# Designing an antibody Fv against a Fusobacterium glutaredoxin domain

The target was a glutaredoxin domain-containing protein from Fusobacterium.

Target sequence: MIKVYGKENCSKCTSLKGILTNRNIEFEYIEDVKTLMIVASKARIMSAPVIEYNDTVYSMEAFLKVI

Starting Fv, with VH and VL each numbered sequentially: VH: QVQLVQSGAEVKKPGSSVKVSCKASGGTFSNYAVNWVRQAPGQGLEWMGGIFPINGSTNYAQKFQGRVTITADKSTSTAYMELSSLRSEDTAVYYCARGSDDDSRFFPPMDVWGQGTTVTVSS VL: QSVLTQPPSASGTPGQRVTISCSGSSSNIGGFYVNWYQQLPGTAPKLLIYDNNKRPSGVPDRFSGSKSGTSASLAISGLQSEDEADYYCAAWDSSLFAWVFGGGIKLTVL

Here is the predicted structure of the unmutated complex.
Amino acid sequence: MIKVYGKENCSKCTSLKGILTNRNIEFEYIEDVKTLMIVASKARIMSAPVIEYNDTVYSMEAFLKVI
Amino acid sequence: QVQLVQSGAEVKKPGSSVKVSCKASGGTFSNYAVNWVRQAPGQGLEWMGGIFPINGSTNYAQKFQGRVTITADKSTSTAYMELSSLRSEDTAVYYCARGSDDDSRFFPPMDVWGQGTTVTVSS
Amino acid sequence: QSVLTQPPSASGTPGQRVTISCSGSSSNIGGFYVNWYQQLPGTAPKLLIYDNNKRPSGVPDRFSGSKSGTSASLAISGLQSEDEADYYCAAWDSSLFAWVFGGGIKLTVL
């Protein structure tokens, strides 16, 4: 299962949702900046969105390379 | 251009509380963090916590957890920091500071600072 | 005690190049961008360098930053009397879930 952690007013978050929808890829979207900062901080990722997939946490750029 | 204007100096007794305001003008009071940083006389900078005004989400440094409350009022573009159970070591200049306006960033630099509010705690 | 370590002071003469160090750990500088703040006497801090090596508009190119491993440096070339200030490094810390600062370094221009 793909979990996408996003935030309000985030153009990259909107772009990723569009990419996944257009490819018919199922995902859960979580919009909560505090949760996002916790996940990002542990993974050393500095910008939204952050993606959890197969027990690994990705930046958007890294995630697009594995799907 | 964005400015942060803080409330005036305070003199407080030990055991009391202080509430400092930080009004943003000339920009948007958006989903960027507003941080509170203090500086005791002759000392360095110490982060206390911050808030995302768009949804009110807060984070506090562990040292201040339980004594600090940070709030924001979007309608007046004003953030507040309240520090309770004051001690003499809480004597400091208290700054508010805004993160940068990058819409995707979580840990932005503090690019706009208020002028500071001196809080003196003495009996 | 500050989380990031800076020497307490540095000095130089006009025209010199001065380098100011900042030491951290894998939980802060090792994983996150380093920012530098300048604080002139009696004033609020001002963002001087962000994201390790970038300058905000209005900051002269004689200020530069770098990062290697868990350490960071601020270099000031062509030192001027107006550069006399306190300088703070800063980074996010994932273990503390907080912004952390160096103790500050007082730069004196002789």

All structures and binding effects here were computed, so experiments might show something different.

## 1. VH R105E

The first mutant reversed a charge in CDR-H3, where VH R105 only grazed target K7, M46 and S47. The result was a predicted loss, and the starting design remained the incumbent, the best design so far.

Glutamate grazed the same residues, so the contacts did not explain the loss. Arginine may have helped the loop by offsetting the acidic VH D101 to D103.

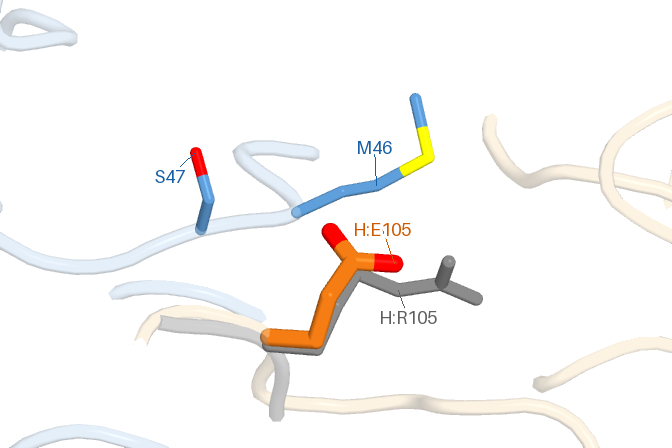
VH R105E near target M46 and S47, with the old side chain gray, the new one orange and target residues blue. The close-ups each come from a single predicted structure, whose polar contacts are dashed; the text goes by what most predictions agree on, which may be fewer bonds.

## 2. VH S104G

This mutation removed the side chain of VH S104, whose backbone hydrogen-bonded to that of target A48. Predicted binding was essentially unchanged, and the incumbent stayed. Glycine kept the bond, suggesting that the main chain mattered more here than the hydroxyl.

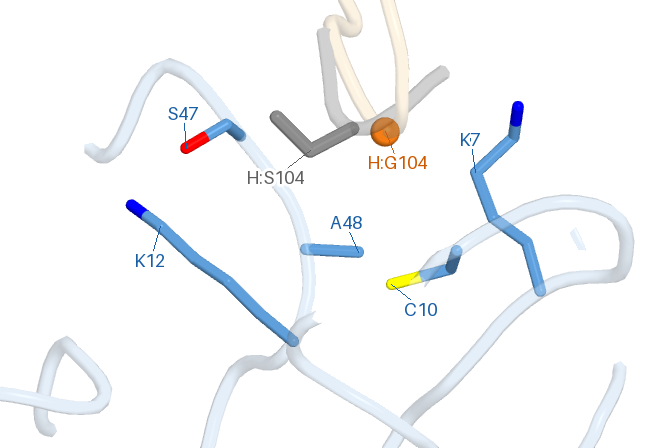
VH S104G with target K7, C10, K12, S47 and A48.

## 3. VL F97L and A98H

In CDR-L3, VL F97 lay against target M37, I38 and S41, while VL A98 had no lasting contact. Mutating them to leucine and histidine left the modelled interaction about as strong, and neither was kept.

Leucine reached only target I38, and histidine found no partner. The ring's wider contact seemed dispensable, at least in this pairing.

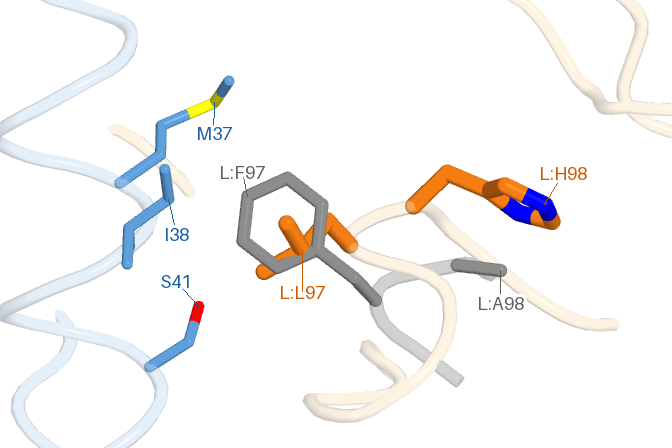
VL F97L and A98H with target M37, I38 and S41.

## 4. VH N55R

Arginine replaced VH N55, a CDR-H2 residue that brushed target E8 and V33. The mutant was predicted to bind much like the incumbent and was set aside.

VH R55 formed salt bridges with target E8 and E31. The cost of desolvating the charges and ordering a long side chain may have cancelled their benefit.

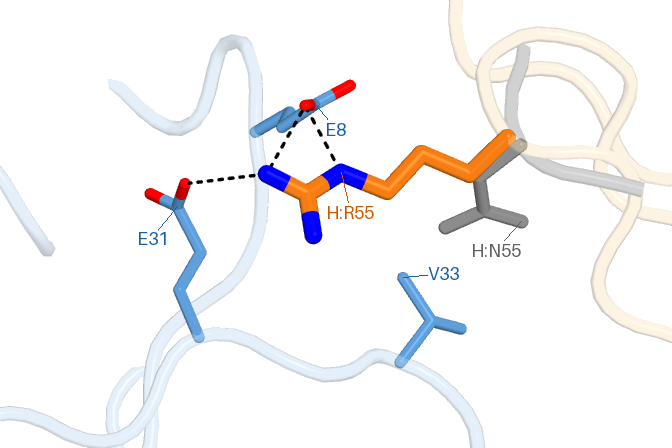
VH N55R with target E8, E31 and V33.

## 5. VL F97W

This mutation enlarged the VL F97 ring that rested on target M37, I38 and S41. A large predicted loss followed, so phenylalanine stayed.

Tryptophan touched the same helical residues, but hydrogen bonds disappeared between VL W92 and target S41 and between the backbones of VH F106 and target M46. The extra bulk probably shifted how the Fv sat.

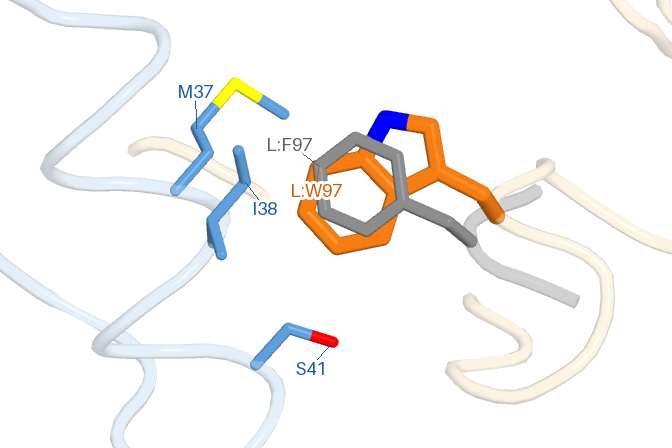
VL F97W with target M37, I38 and S41.

## 6. VH F52V

VH F52, which covered target V33 and M37 from CDR-H2, was shortened to valine. The predicted effect was neutral, and the incumbent was retained.

Valine made no persistent contact, but VH N55 now leaned on target V33 and VH S104 on target K12, which may have compensated.

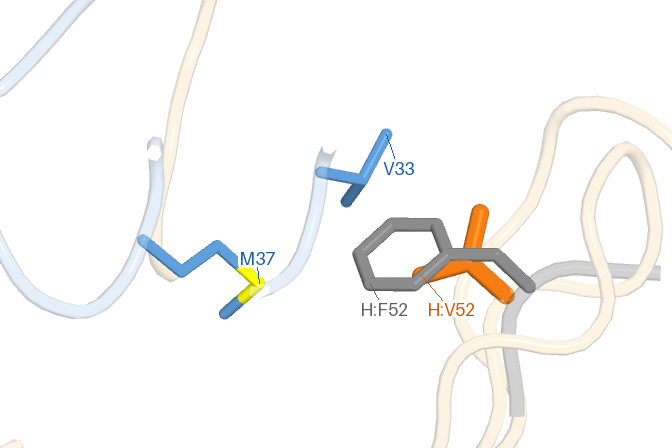
VH F52V with target V33 and M37.

## 7. VH F106W

VH F106 in CDR-H3 nestled among target L36, M37 and A40 on the helix, M46, S47 and A48 in a loop, and V50 on a strand. Its backbone also bonded to that of target M46. Mutation to tryptophan was predicted to improve binding, and this mutant became the incumbent.

The indole gave up target A48 and V50 but reached S41 and I45, and VH W106 hydrogen-bonded to the backbone of target I45 and M46. A hydrophobic ring with a hydrogen-bond donor plausibly suited a pocket edged by exposed backbone.

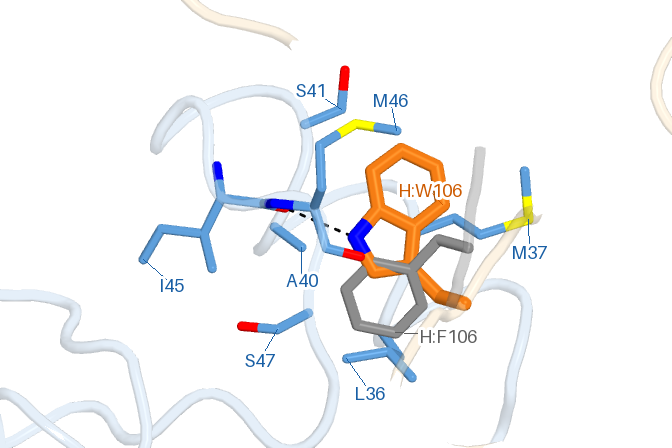
VH F106W with target L36, M37, A40, S41, I45, M46 and S47.

## 8. VH S104N and R105I

In the new incumbent, VH S104 retained its backbone bond to target A48, and VH R105 lay against target M46. Replacing them with asparagine and isoleucine weakened the modelled interaction, and both mutations were dropped.

VH N104 lost the bond and merely skimmed target K7 and S47, while VH I105 hardly reached target M46. Either change could have been responsible.

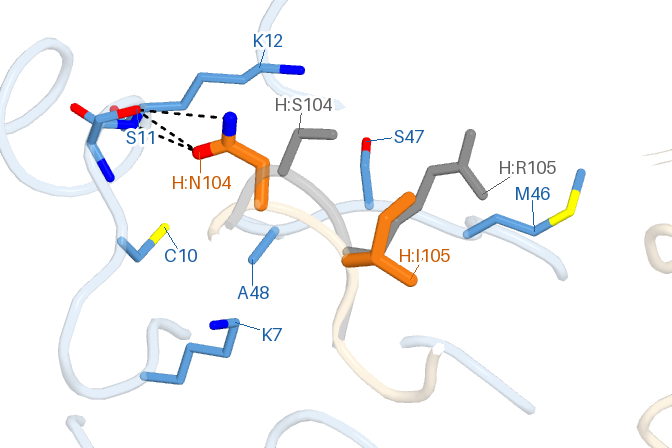
VH S104N and R105I with target residues including K7, M46, S47 and A48.

## 9. VH F52M and R105N

Methionine replaced VH F52, which touched target V33 and M37, and asparagine replaced VH R105 beside target M46. This was a far poorer predicted binder and was discarded.

Both new side chains made only glancing contact. VH I54 also lost target E8, VH D103 its bond to target K7, and VH W106 its packing on target M37. The disturbance seemed widespread and could not be assigned to either mutation.

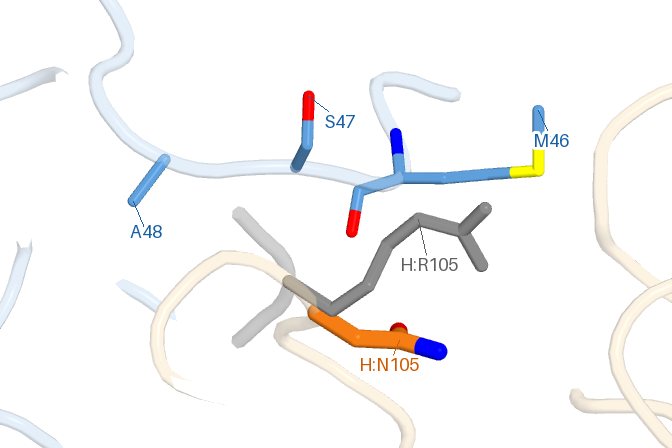
VH R105N with target M46, S47 and A48.

## 10. VH W106M

VH W106, which spanned the pocket from target L36 to S47, was exchanged for methionine. The modelled interaction got stronger, making this mutant the incumbent.

VH M106 contacted target K7, L36, M37, M46 and S47, with a bond between its backbone and that of M46. Next door, VH F107 gained target A40, S41 and M46. A slimmer hydrophobic residue may have filled the pocket while letting the neighbouring ring settle.

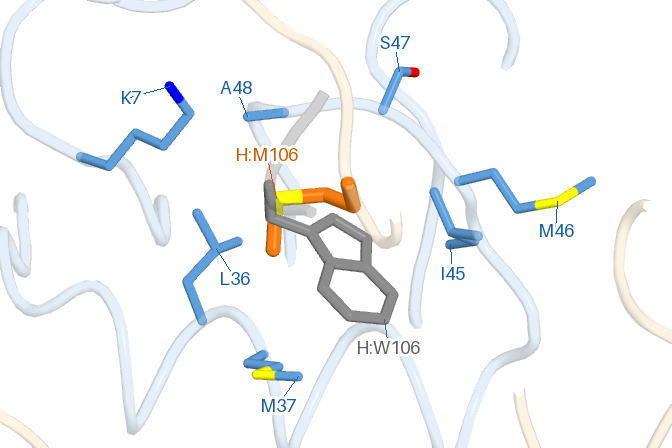
VH W106M with target K7, L36, M37 and I45 to A48.

## 11. VH F52E and M106F

This mutant put an acid at VH F52, beside the nonpolar target V33 and M37, and returned the pocket residue VH M106 to phenylalanine. The pair was predicted to impair binding, so the incumbent stood.

VH E52 traded its packing for a salt bridge with target K7, and VH F106 regained roughly its original contacts. Earlier results at VH 106 made the reversion a plausible cause, although it was not isolated here.

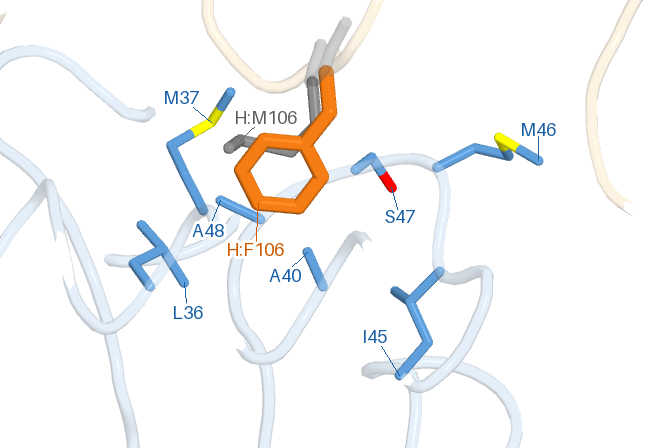
VH M106F with target L36, M37, A40 and I45 to A48.

## 12. VH F52M and M106F

The same reversion in the pocket was paired with methionine in place of the VH F52 ring on target V33 and M37. The predicted loss was large, and neither mutation was carried forward.

VH M52 had no stable contact, and VH F107 lost target A40 and M46. This mutant differed from the previous one only at VH 52, so methionine appeared less suitable there than glutamate. Lost packing at that position could not be the whole reason, since valine had lost it without penalty.

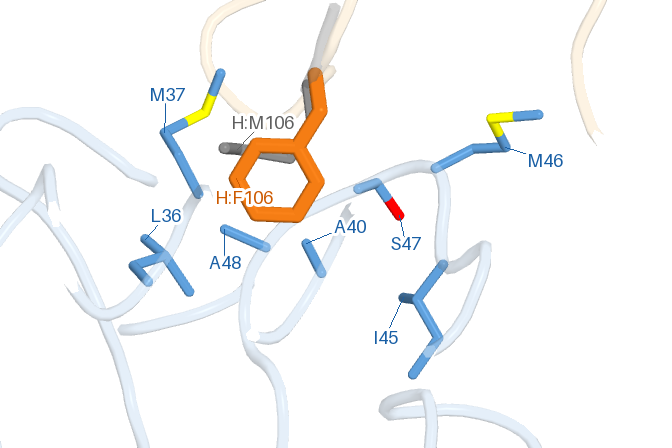
VH M106F amid target L36, M37, A40 and I45 to A48.

## 13. VL S94N

VL S94 in CDR-L3, in only faint contact with target S41 and R44, became asparagine. Predicted binding held level, and serine was retained.

Asparagine rested against target S41 and hydrogen-bonded to its backbone, perhaps merely replacing a bond to water.

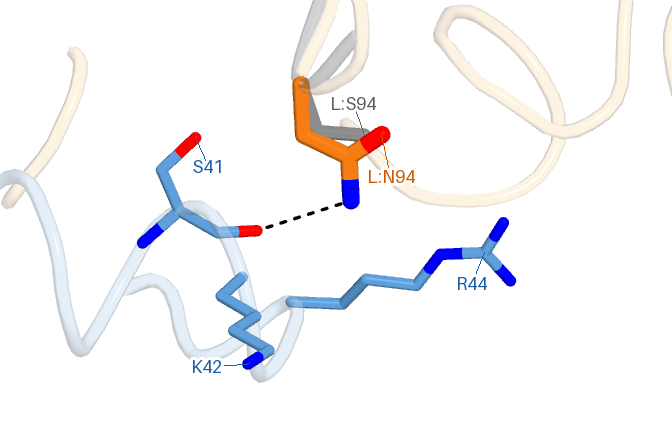
VL S94N with target S41, K42 and R44.

## 14. VH S57D

Aspartate replaced VH S57, which sat against target K34 in the helix. There was no clear predicted gain or loss, and the incumbent stayed.

VH D57 kept that contact but lay close to the acidic target D32, so attraction and repulsion may have balanced.

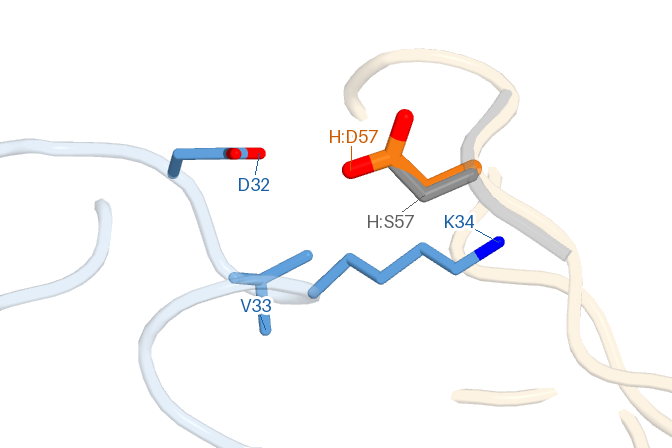
VH S57D with target D32, V33 and K34.

## 15. VH F107R

VH F107, whose ring covered target M37, A40, S41 and M46, was mutated to arginine. The modelled interaction became much weaker, and the mutant was rejected.

Arginine hydrogen-bonded to the backbone of target I45 but packed only against S41. That bond probably could not repay the loss of aromatic contact with the methionines or the cost of a charge on a largely nonpolar patch.

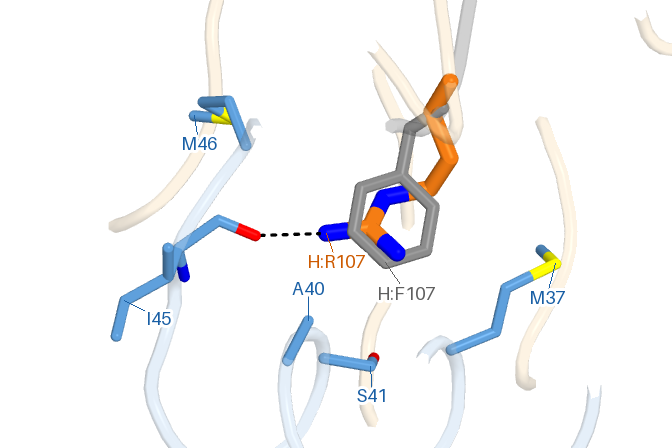
VH F107R with target M37, A40, S41, I45 and M46.

## 16. VH S104G and M106I

Glycine replaced VH S104, which touched target K12 and bonded to the A48 backbone. Isoleucine replaced VH M106 among target K7, L36, M37, M46 and S47. Together they gave a predicted gain and a new incumbent.

VH G104 made main-chain bonds with both target N9 and A48, and VH D101 gained a bond to target N9, although VH N31 lost its own. VH I106 left target K7, reached A40 and A48, and kept the M46 backbone bond. Glycine's flexibility and isoleucine's compact shape may have seated the loop better. S104G had been neutral in the starting design, but neither mutation was tested alone in this background, so the credit belonged to the pair.

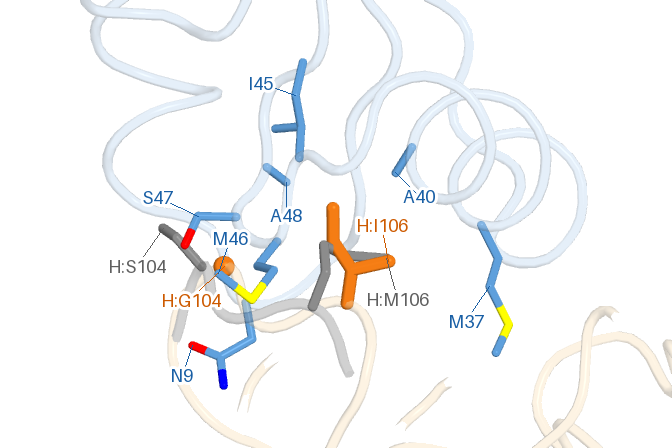
VH S104G and M106I with target N9, M37, A40 and I45 to A48.

## The final design and what the predictions favored

The last incumbent was the best overall and a far better predicted binder than the starting Fv, with a confidently modelled interface. Its net mutations were VH S104G and F106I.

Final sequences: VH: QVQLVQSGAEVKKPGSSVKVSCKASGGTFSNYAVNWVRQAPGQGLEWMGGIFPINGSTNYAQKFQGRVTITADKSTSTAYMELSSLRSEDTAVYYCARGSDDDGRIFPPMDVWGQGTTVTVSS VL: QSVLTQPPSASGTPGQRVTISCSGSSSNIGGFYVNWYQQLPGTAPKLLIYDNNKRPSGVPDRFSGSKSGTSASLAISGLQSEDEADYYCAAWDSSLFAWVFGGGIKLTVL

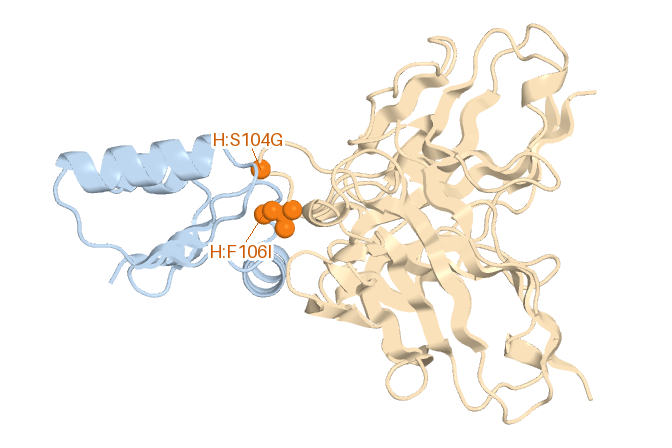
The final complex, with the target pale blue, the binder pale orange and the side chains that differ from the start as orange spheres.

The predictions favored hydrophobic coverage of the target helix from L36 to S41 and the loop from M46 to A48. VH 106 did best with a medium-sized nonpolar side chain, either methionine or isoleucine paired with VH G104, beside an aromatic VH F107. VL F32, Y33, W92 and F97 extended this coverage, and VH F52 contributed contact but tolerated valine.

The favored designs also held CDR-H3 through hydrogen bonds, from VH 104 and 106 to the backbone of target A48 and M46 and from VH D103 to target S11. They kept VH 104 small and VH 105 as arginine.

The predictions argued against arginine at VH 107, tryptophan at VL 97 and glutamate at VH 105. Methionine at VH 52 also looked unfavorable, though it appeared only in double mutants. Extra polar contacts at VH 55 or VL 94 brought no clear benefit, so the predictions favored refining the fit of CDR-H3 over adding bonds around it.